Mutating a minibinder against a SpoVG family protein

Target, a SpoVG family protein from Melioribacter roseus: MKILRMSKVQSGGKTVAFFDIQTDDGIVIKGFRLVNGANGLFLSAPNEKGKDGKFYETVILPKEMKKELEKKAVDEYNR

Starting minibinder, 79 residues: GSASGAGALGVSPDGTIFIPSPRRFRRLSPALRRRIFRLLRRAFRRDRELFPEVARRVRRFFSRREAREMRRFLRRAAA

Backbone model:
């Protein structure tokens, strides 16, 4: 899994960057974000509005893959 | 988000899970549905926490009727 491109955001609330990924089998998943939270930067997967009006992730990564991708995204952002 | 044709299948070989629309899920061919089932079963065995996360998302996006069918499918894969 690799990060294709990262676009940094100067204004937009807590979101500091958008990026897309490509899975090892070639699927492009758009709409990942880096978010500045209380404990630092974290990964947010693509999301959509649920029936209650709140946003929920529609792409769920296995735990170890999510951890690895988050590290890569933070490293890319700080480069 | 927008993905390649493979991204519409509900699960990739690496265990990444996409929350499909009810319409797309209902229109899957029998062969594709069997492939998705096998991939989901493998993913849930590797990371058992994926099942409750997927089940929660399904409840957030789908009507009660639509969610019942999807949850039945997911429970069979997690068994």
């Amino acid at each position: 899994m690799k990060i294709l491109r990262m676009s940094k955001v100067q204004s937009g609330g807590k979101t500091v960057a958008f990026f897309d990924i490509q899975t090892d089998d070639g699927i492009v998943i758009k709409g990942f974000r880096l978010v500045n939270g209380a404990n630092g930067l974290f990964l947010s997967a693509p999301n959509e509005k649920g029936k209650d009006g709140k946003f929920y992730e529609t792409v769920i990564l296995p735990k170890e893959m999510k951890k690895e991708l988050e590290k890569k995204a933070v490293d890319e952002y700080n480069r | 988000g927008s993905a390649s044709g493979a991204g519409a299948l509900g699960v990739s070989p690496d265990g990444t899970i996409f929350i499909p629309s009810p319409r797309r899920f209902r229109r899957l061919s029998p062969a594709l549905r069997r492939r998705i089932f096998r991939l989901l079963r493998r993913a849930f065995r590797r990371d058992r926490e994926l099942f409750p996360e997927v089940a929660r998302r399904v409840r957030r996006f789908f009507s009660r009727r639509e969610a019942r069918e999807m949850r039945r499918f997911l429970r069979r894969a997690a068994a």

The target site combines hydrophobic residues (I27, I29, V59, I60, L61, P62, M65), an acidic loop (D24, D25) following T23, and a charged stretch from E48 to E57. Structures and outcomes here are computed predictions rather than measurements. Below, target residues are labelled as such, and all others belong to the binder. The starting design, which the model cannot place reliably on the target, is the first lead.

Trial 1. Following S12Q+E53M, predicted binding is reduced. The mutations lengthen a polar side chain in the first strand and remove a charge from the second helix. Placement stays uncertain, so no contacts explain the drop.

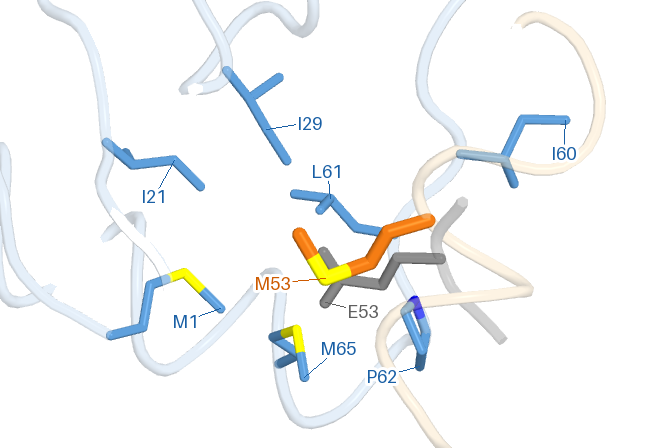
E53M near target I60, L61 and P62, with the old binder laid onto the new pose, the old side chain gray, the new one orange and target residues blue. In every panel, a dashed line is a polar contact in that particular model; only those that persist from model to model count as bonds in the text.

Trial 2. Effect on affinity of D14Q+F18Y: essentially none expected. Neutralizing a loop acid and adding a hydroxyl to a ring in the second strand still leaves the binding mode unresolved. The starting design stays.

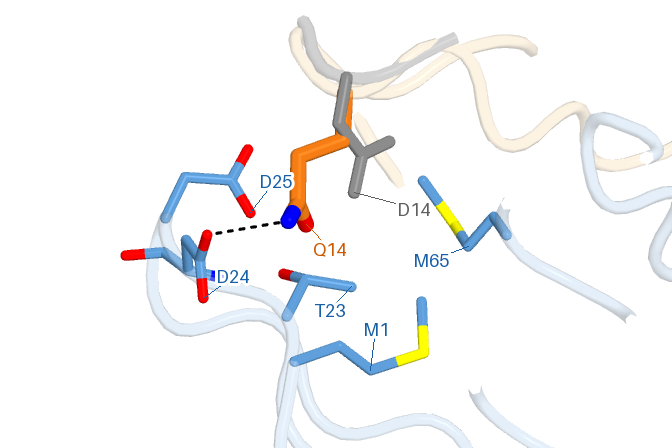
D14Q with target T23, D24 and D25.

Trial 3. Per the model, binding after G15S+I19A moves downward relative to the current lead. The second strand loses a flexible glycine, and a hydrophobic side chain just beyond it shrinks. Without a dependable pose, the cause is unclear.

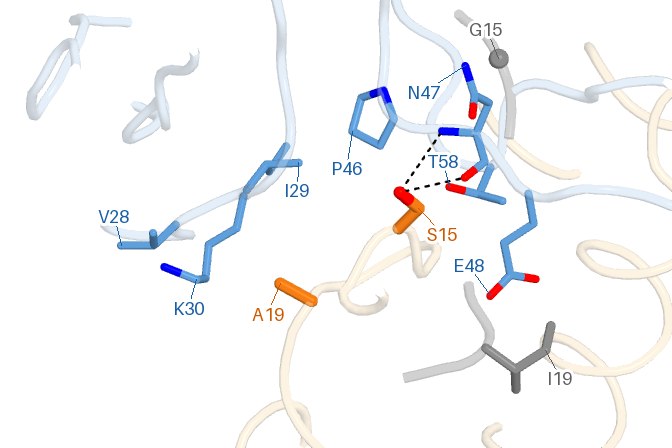
G15S+I19A near target I29, E48 and T58, with the old binder laid onto the new pose.

Trial 4. Per the model, P13D+D47G probably impairs recognition of the target. Both mutations could loosen loops, but there is no reliable interface against which to check that idea.

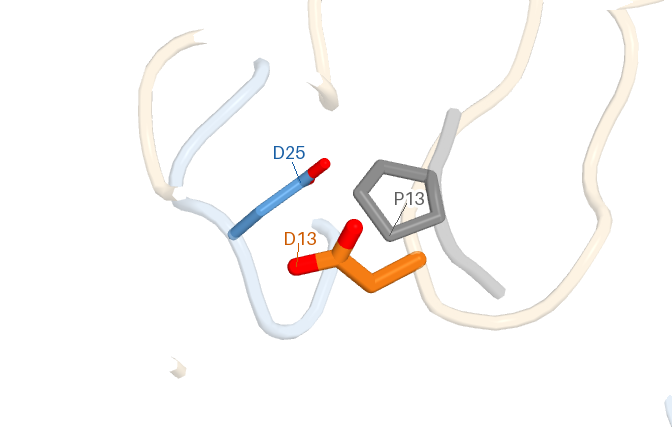
P13D with target D25.

Trial 5. D47A on the target: a predicted impairment. Losing this loop carboxylate is unfavorable even alone, although the uncertain docking does not show why.

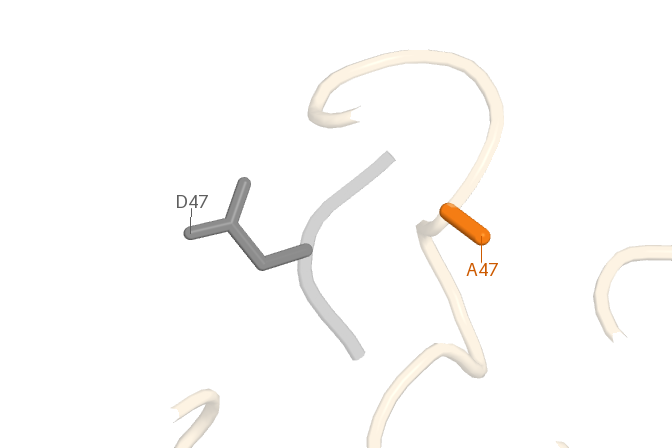
D47A, with the old binder laid onto the new pose and no target residue close enough to draw.

Trial 6. Predicted binding strength for D14E+S21P is higher than for the current lead, and a defined pose appears. E14 rests against target T23, D24, D25 and M65 and hydrogen bonds to the backbone of target D24 and D25. Its extra methylene may bring that backbone within reach despite the nearby negative charges. P21 makes no consistent contact but could stiffen its loop, so the credit cannot be divided. Both mutations carry forward.

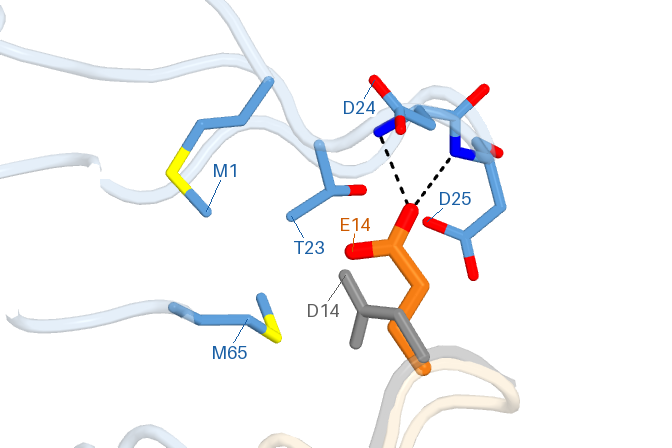
D14E with target T23, D24, D25 and M65.

Trial 7. Following F62A, modelled binding is reduced. F62, in a loop after the second helix, has a backbone hydrogen bond to target K51; with alanine, the whole pose becomes uncertain. The ring may help hold this loop in shape.

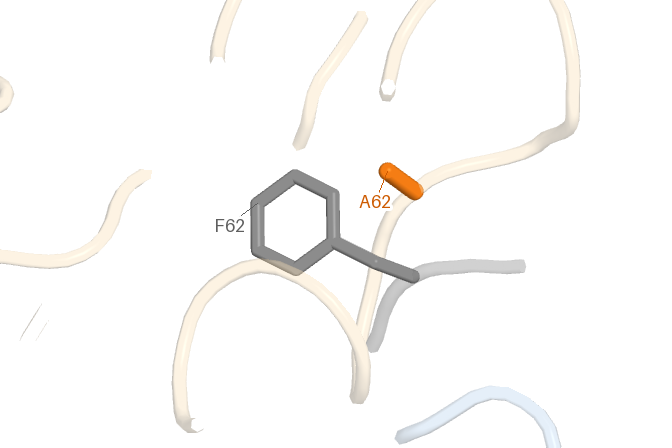
F62A, with no target residue close enough to draw.

Trial 8. Expected effect of T16V on affinity: strongly beneficial. In the second strand, T16 lies against target L61, while V16 reaches both target L61 and M65. Exchanging a hydroxyl for a methyl keeps the branched shape that strands favor and probably suits these nonpolar neighbors better. S12 also meets target T23 and E49 forms a salt bridge with target K63, though F18 leaves target V59. V16 joins the current lead.

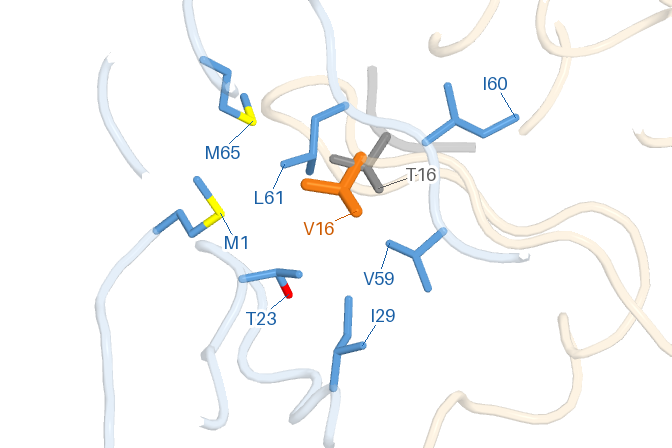
T16V with target L61 and M65.

Trial 9. Per the model, binding after E14K+I17L moves sharply downward. In the current lead, E14 hydrogen bonds to the backbone of target D24, and I17 pairs backbones with target I60. The variant has no trustworthy pose. Lysine looks attractive beside an acidic loop, but it cannot accept hydrogen bonds as glutamate does, and leucine favors strands less than isoleucine. Either could be responsible.

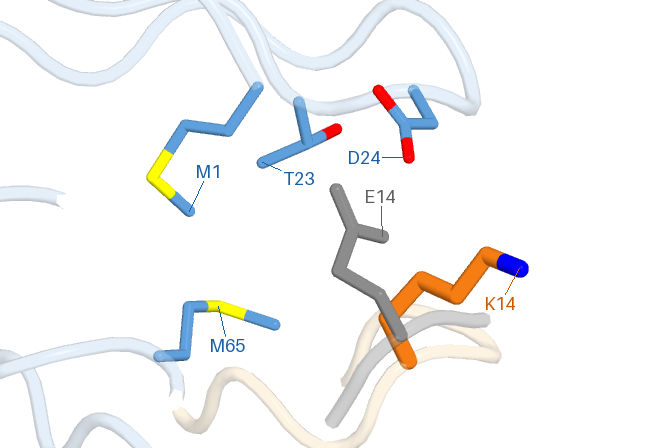
E14K with target M1, T23, D24 and M65.

Trial 10. Per the model, G1S+I17V probably enhances recognition of the target. Position 1 makes no lasting contact before or after, and V17 keeps the backbone bond to target I60, so local contacts do not explain the gain. Elsewhere, F18 regains target V59, and salt bridges link R23 to target E48 and R35 to target D25. The contacts of E49, E53 and F62 with target K63, I60 and K51, respectively, fade. Both mutations are kept.

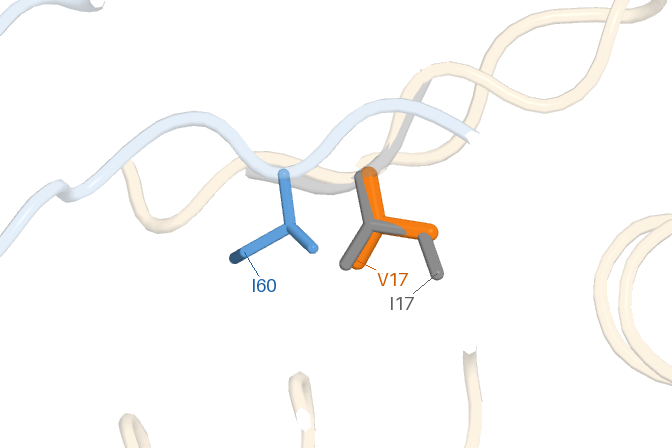
I17V with target I60.

Trial 11. S12T on the target: a predicted impairment. S12 sits against target T23, whereas T12 only grazes target D25 and I27. E14 also loses target T23 and F18 loses target I27, suggesting that the added methyl shifts how the two strands sit.

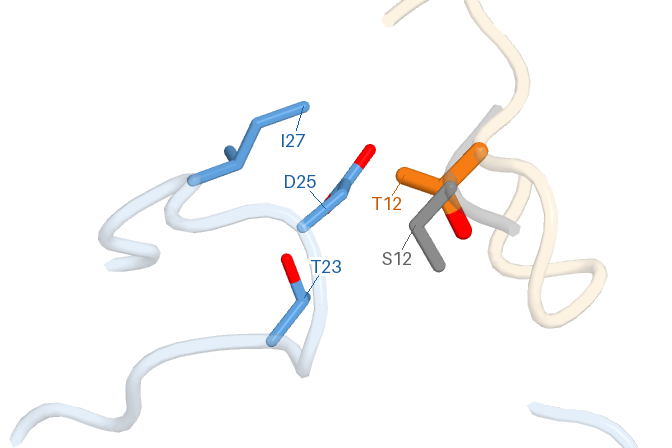
S12T with target T23, D25 and I27.

Trial 12. Computed binding strength for S12T+F18I seems lower than for the current lead. T12 keeps target T23 this time, but where F18 spans target I27, I29 and V59, I18 reaches only target I29. The smaller side chain may cover the patch too poorly, though S12T is already unfavorable alone.

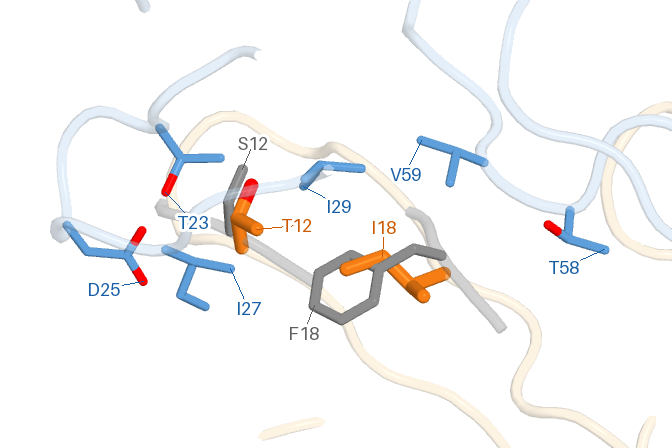
S12T+F18I with target T23, I27, I29 and V59.

Trial 13. Following I19L+F61L, predicted binding is reduced. L19 keeps the backbone bond to target T58 and adds packing against target T58 and I60. In the second helix, F61 covers target E48, G50, Y56 and T58, while L61 retains only target E48 and Y56. Losing the broad ring may outweigh the new packing, but neither mutation is tested alone.

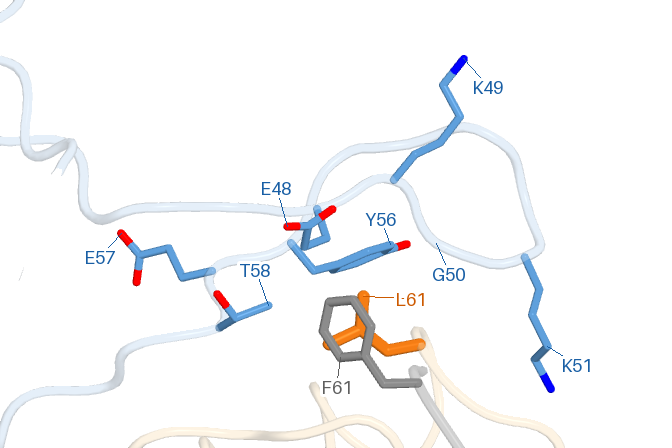
F61L with target E48, G50, Y56 and T58.

Trial 14. Expected effect of F62H on affinity: strongly detrimental. F62 now only brushes target K51, and H62 gains a backbone hydrogen bond there. However, the R23 and R35 salt bridges disappear, as does the contact of F18 with target V59. As with alanine, the cost may be indirect, through the binder's shape or seating.

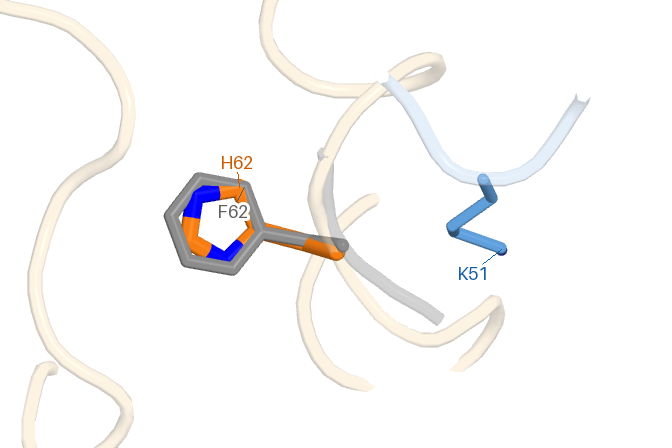
F62H with target K51.

Trial 15. Per the model, binding after F18L+R57N falls far below that of the current lead. L18 holds target I29 but gives up target I27 and V59. N57 preserves the hydrogen bond to the backbone of target E57 but lacks arginine's packing against target I60. Both shorter side chains plausibly bury less hydrophobic surface, and their shares of the loss are unknown.

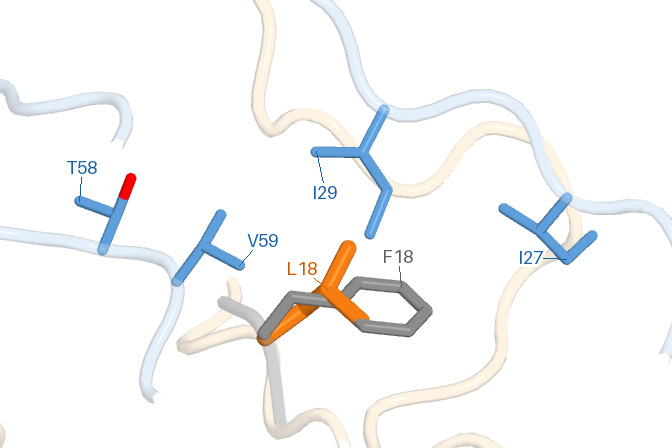
F18L with target I27, I29 and V59.

Trial 16. Per the model, I19L+F62H probably impairs recognition severely. L19 again adds packing against target T58 and I60, and H62 again bonds to target K51, while S12 loses target T23 and F18 loses target I27. F62H alone causes a large predicted loss, and I19L does not rescue it.

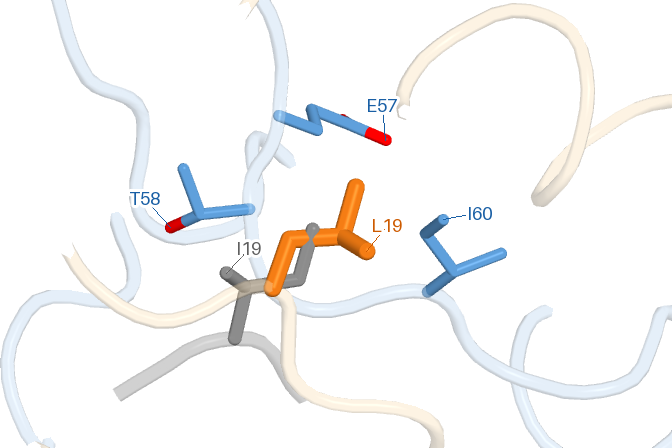
I19L with target E57, T58 and I60.

Trial 17. E14T on the target: a large predicted impairment. E14 hydrogen bonds to the backbone of target M1 and D24 and lies against target M1, T23, D24 and M65. T14 engages only target D25, through packing and a backbone hydrogen bond. Glutamate's reach and bonding appear to be worth more than relief from charge repulsion.

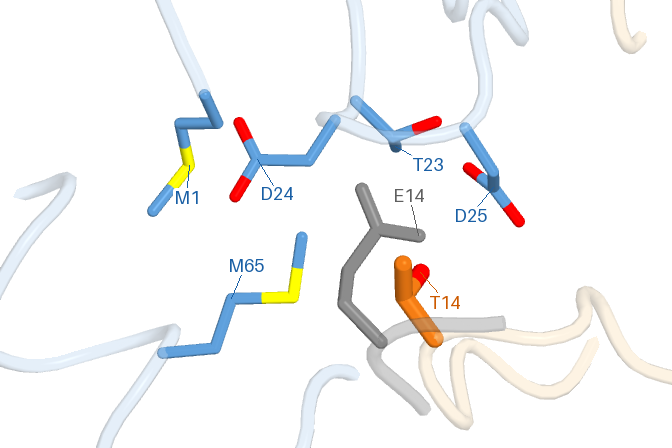
E14T with target M1, T23, D24, D25 and M65.

Trial 18. Modelled binding strength for S12T+V17I seems lower than for the current lead. T12 trades target T23 for glancing contact with target D25 and I27, while I17 keeps the backbone bond to target I60. F18 loses target I27, and the R23 and R35 salt bridges break. The outcome resembles that of S12T alone, leaving the effect of V17I unresolved.

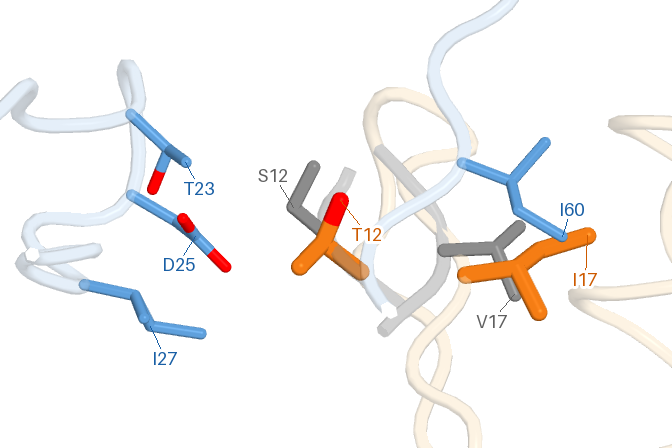
S12T+V17I with target T23, D25, I27 and I60.

The best design is that of trial 10, carrying G1S+D14E+T16V+I17V+S21P. It has a confidently modelled interface and is predicted to bind far better than the start.

Final sequence: SSASGAGALGVSPEGVVFIPPPRRFRRLSPALRRRIFRLLRRAFRRDRELFPEVARRVRRFFSRREAREMRRFLRRAAA

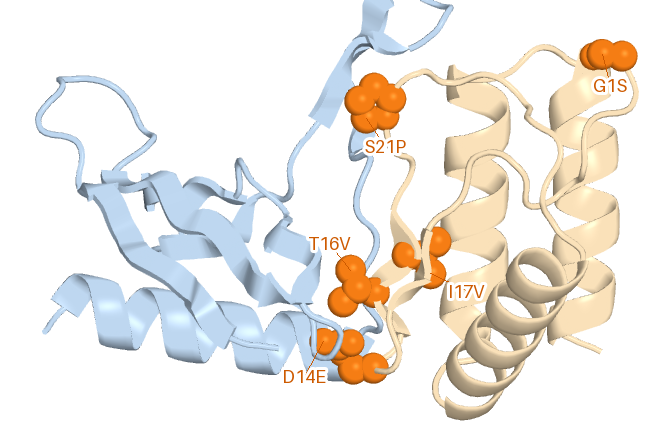
The final complex, with the target pale blue, the binder pale orange and side chains that differ from the start as orange spheres.

The predictions favor a binder that pairs its backbone with target I60 and T58, here through V17 and I19, and sets nonpolar side chains alongside. The clearest single gain is valine in place of threonine at position 16, against target L61 and M65. Phenylalanine at 18 spans target I27, I29 and V59, and at 61 covers the surface around target Y56; aliphatic replacements reach less, though they appear only in combinations. L50, V54 and the long side chain of R57 cover target I60.

At the target's acidic loop, the predictions favor a small serine at 12 and a glutamate at 14 that reaches the target backbone. R35 and R23 supply salt bridges to target D25 and E48. The changes to avoid are threonine at 12 or 14, and alanine or histidine at 62, where phenylalanine is preferred despite little direct contact with the target.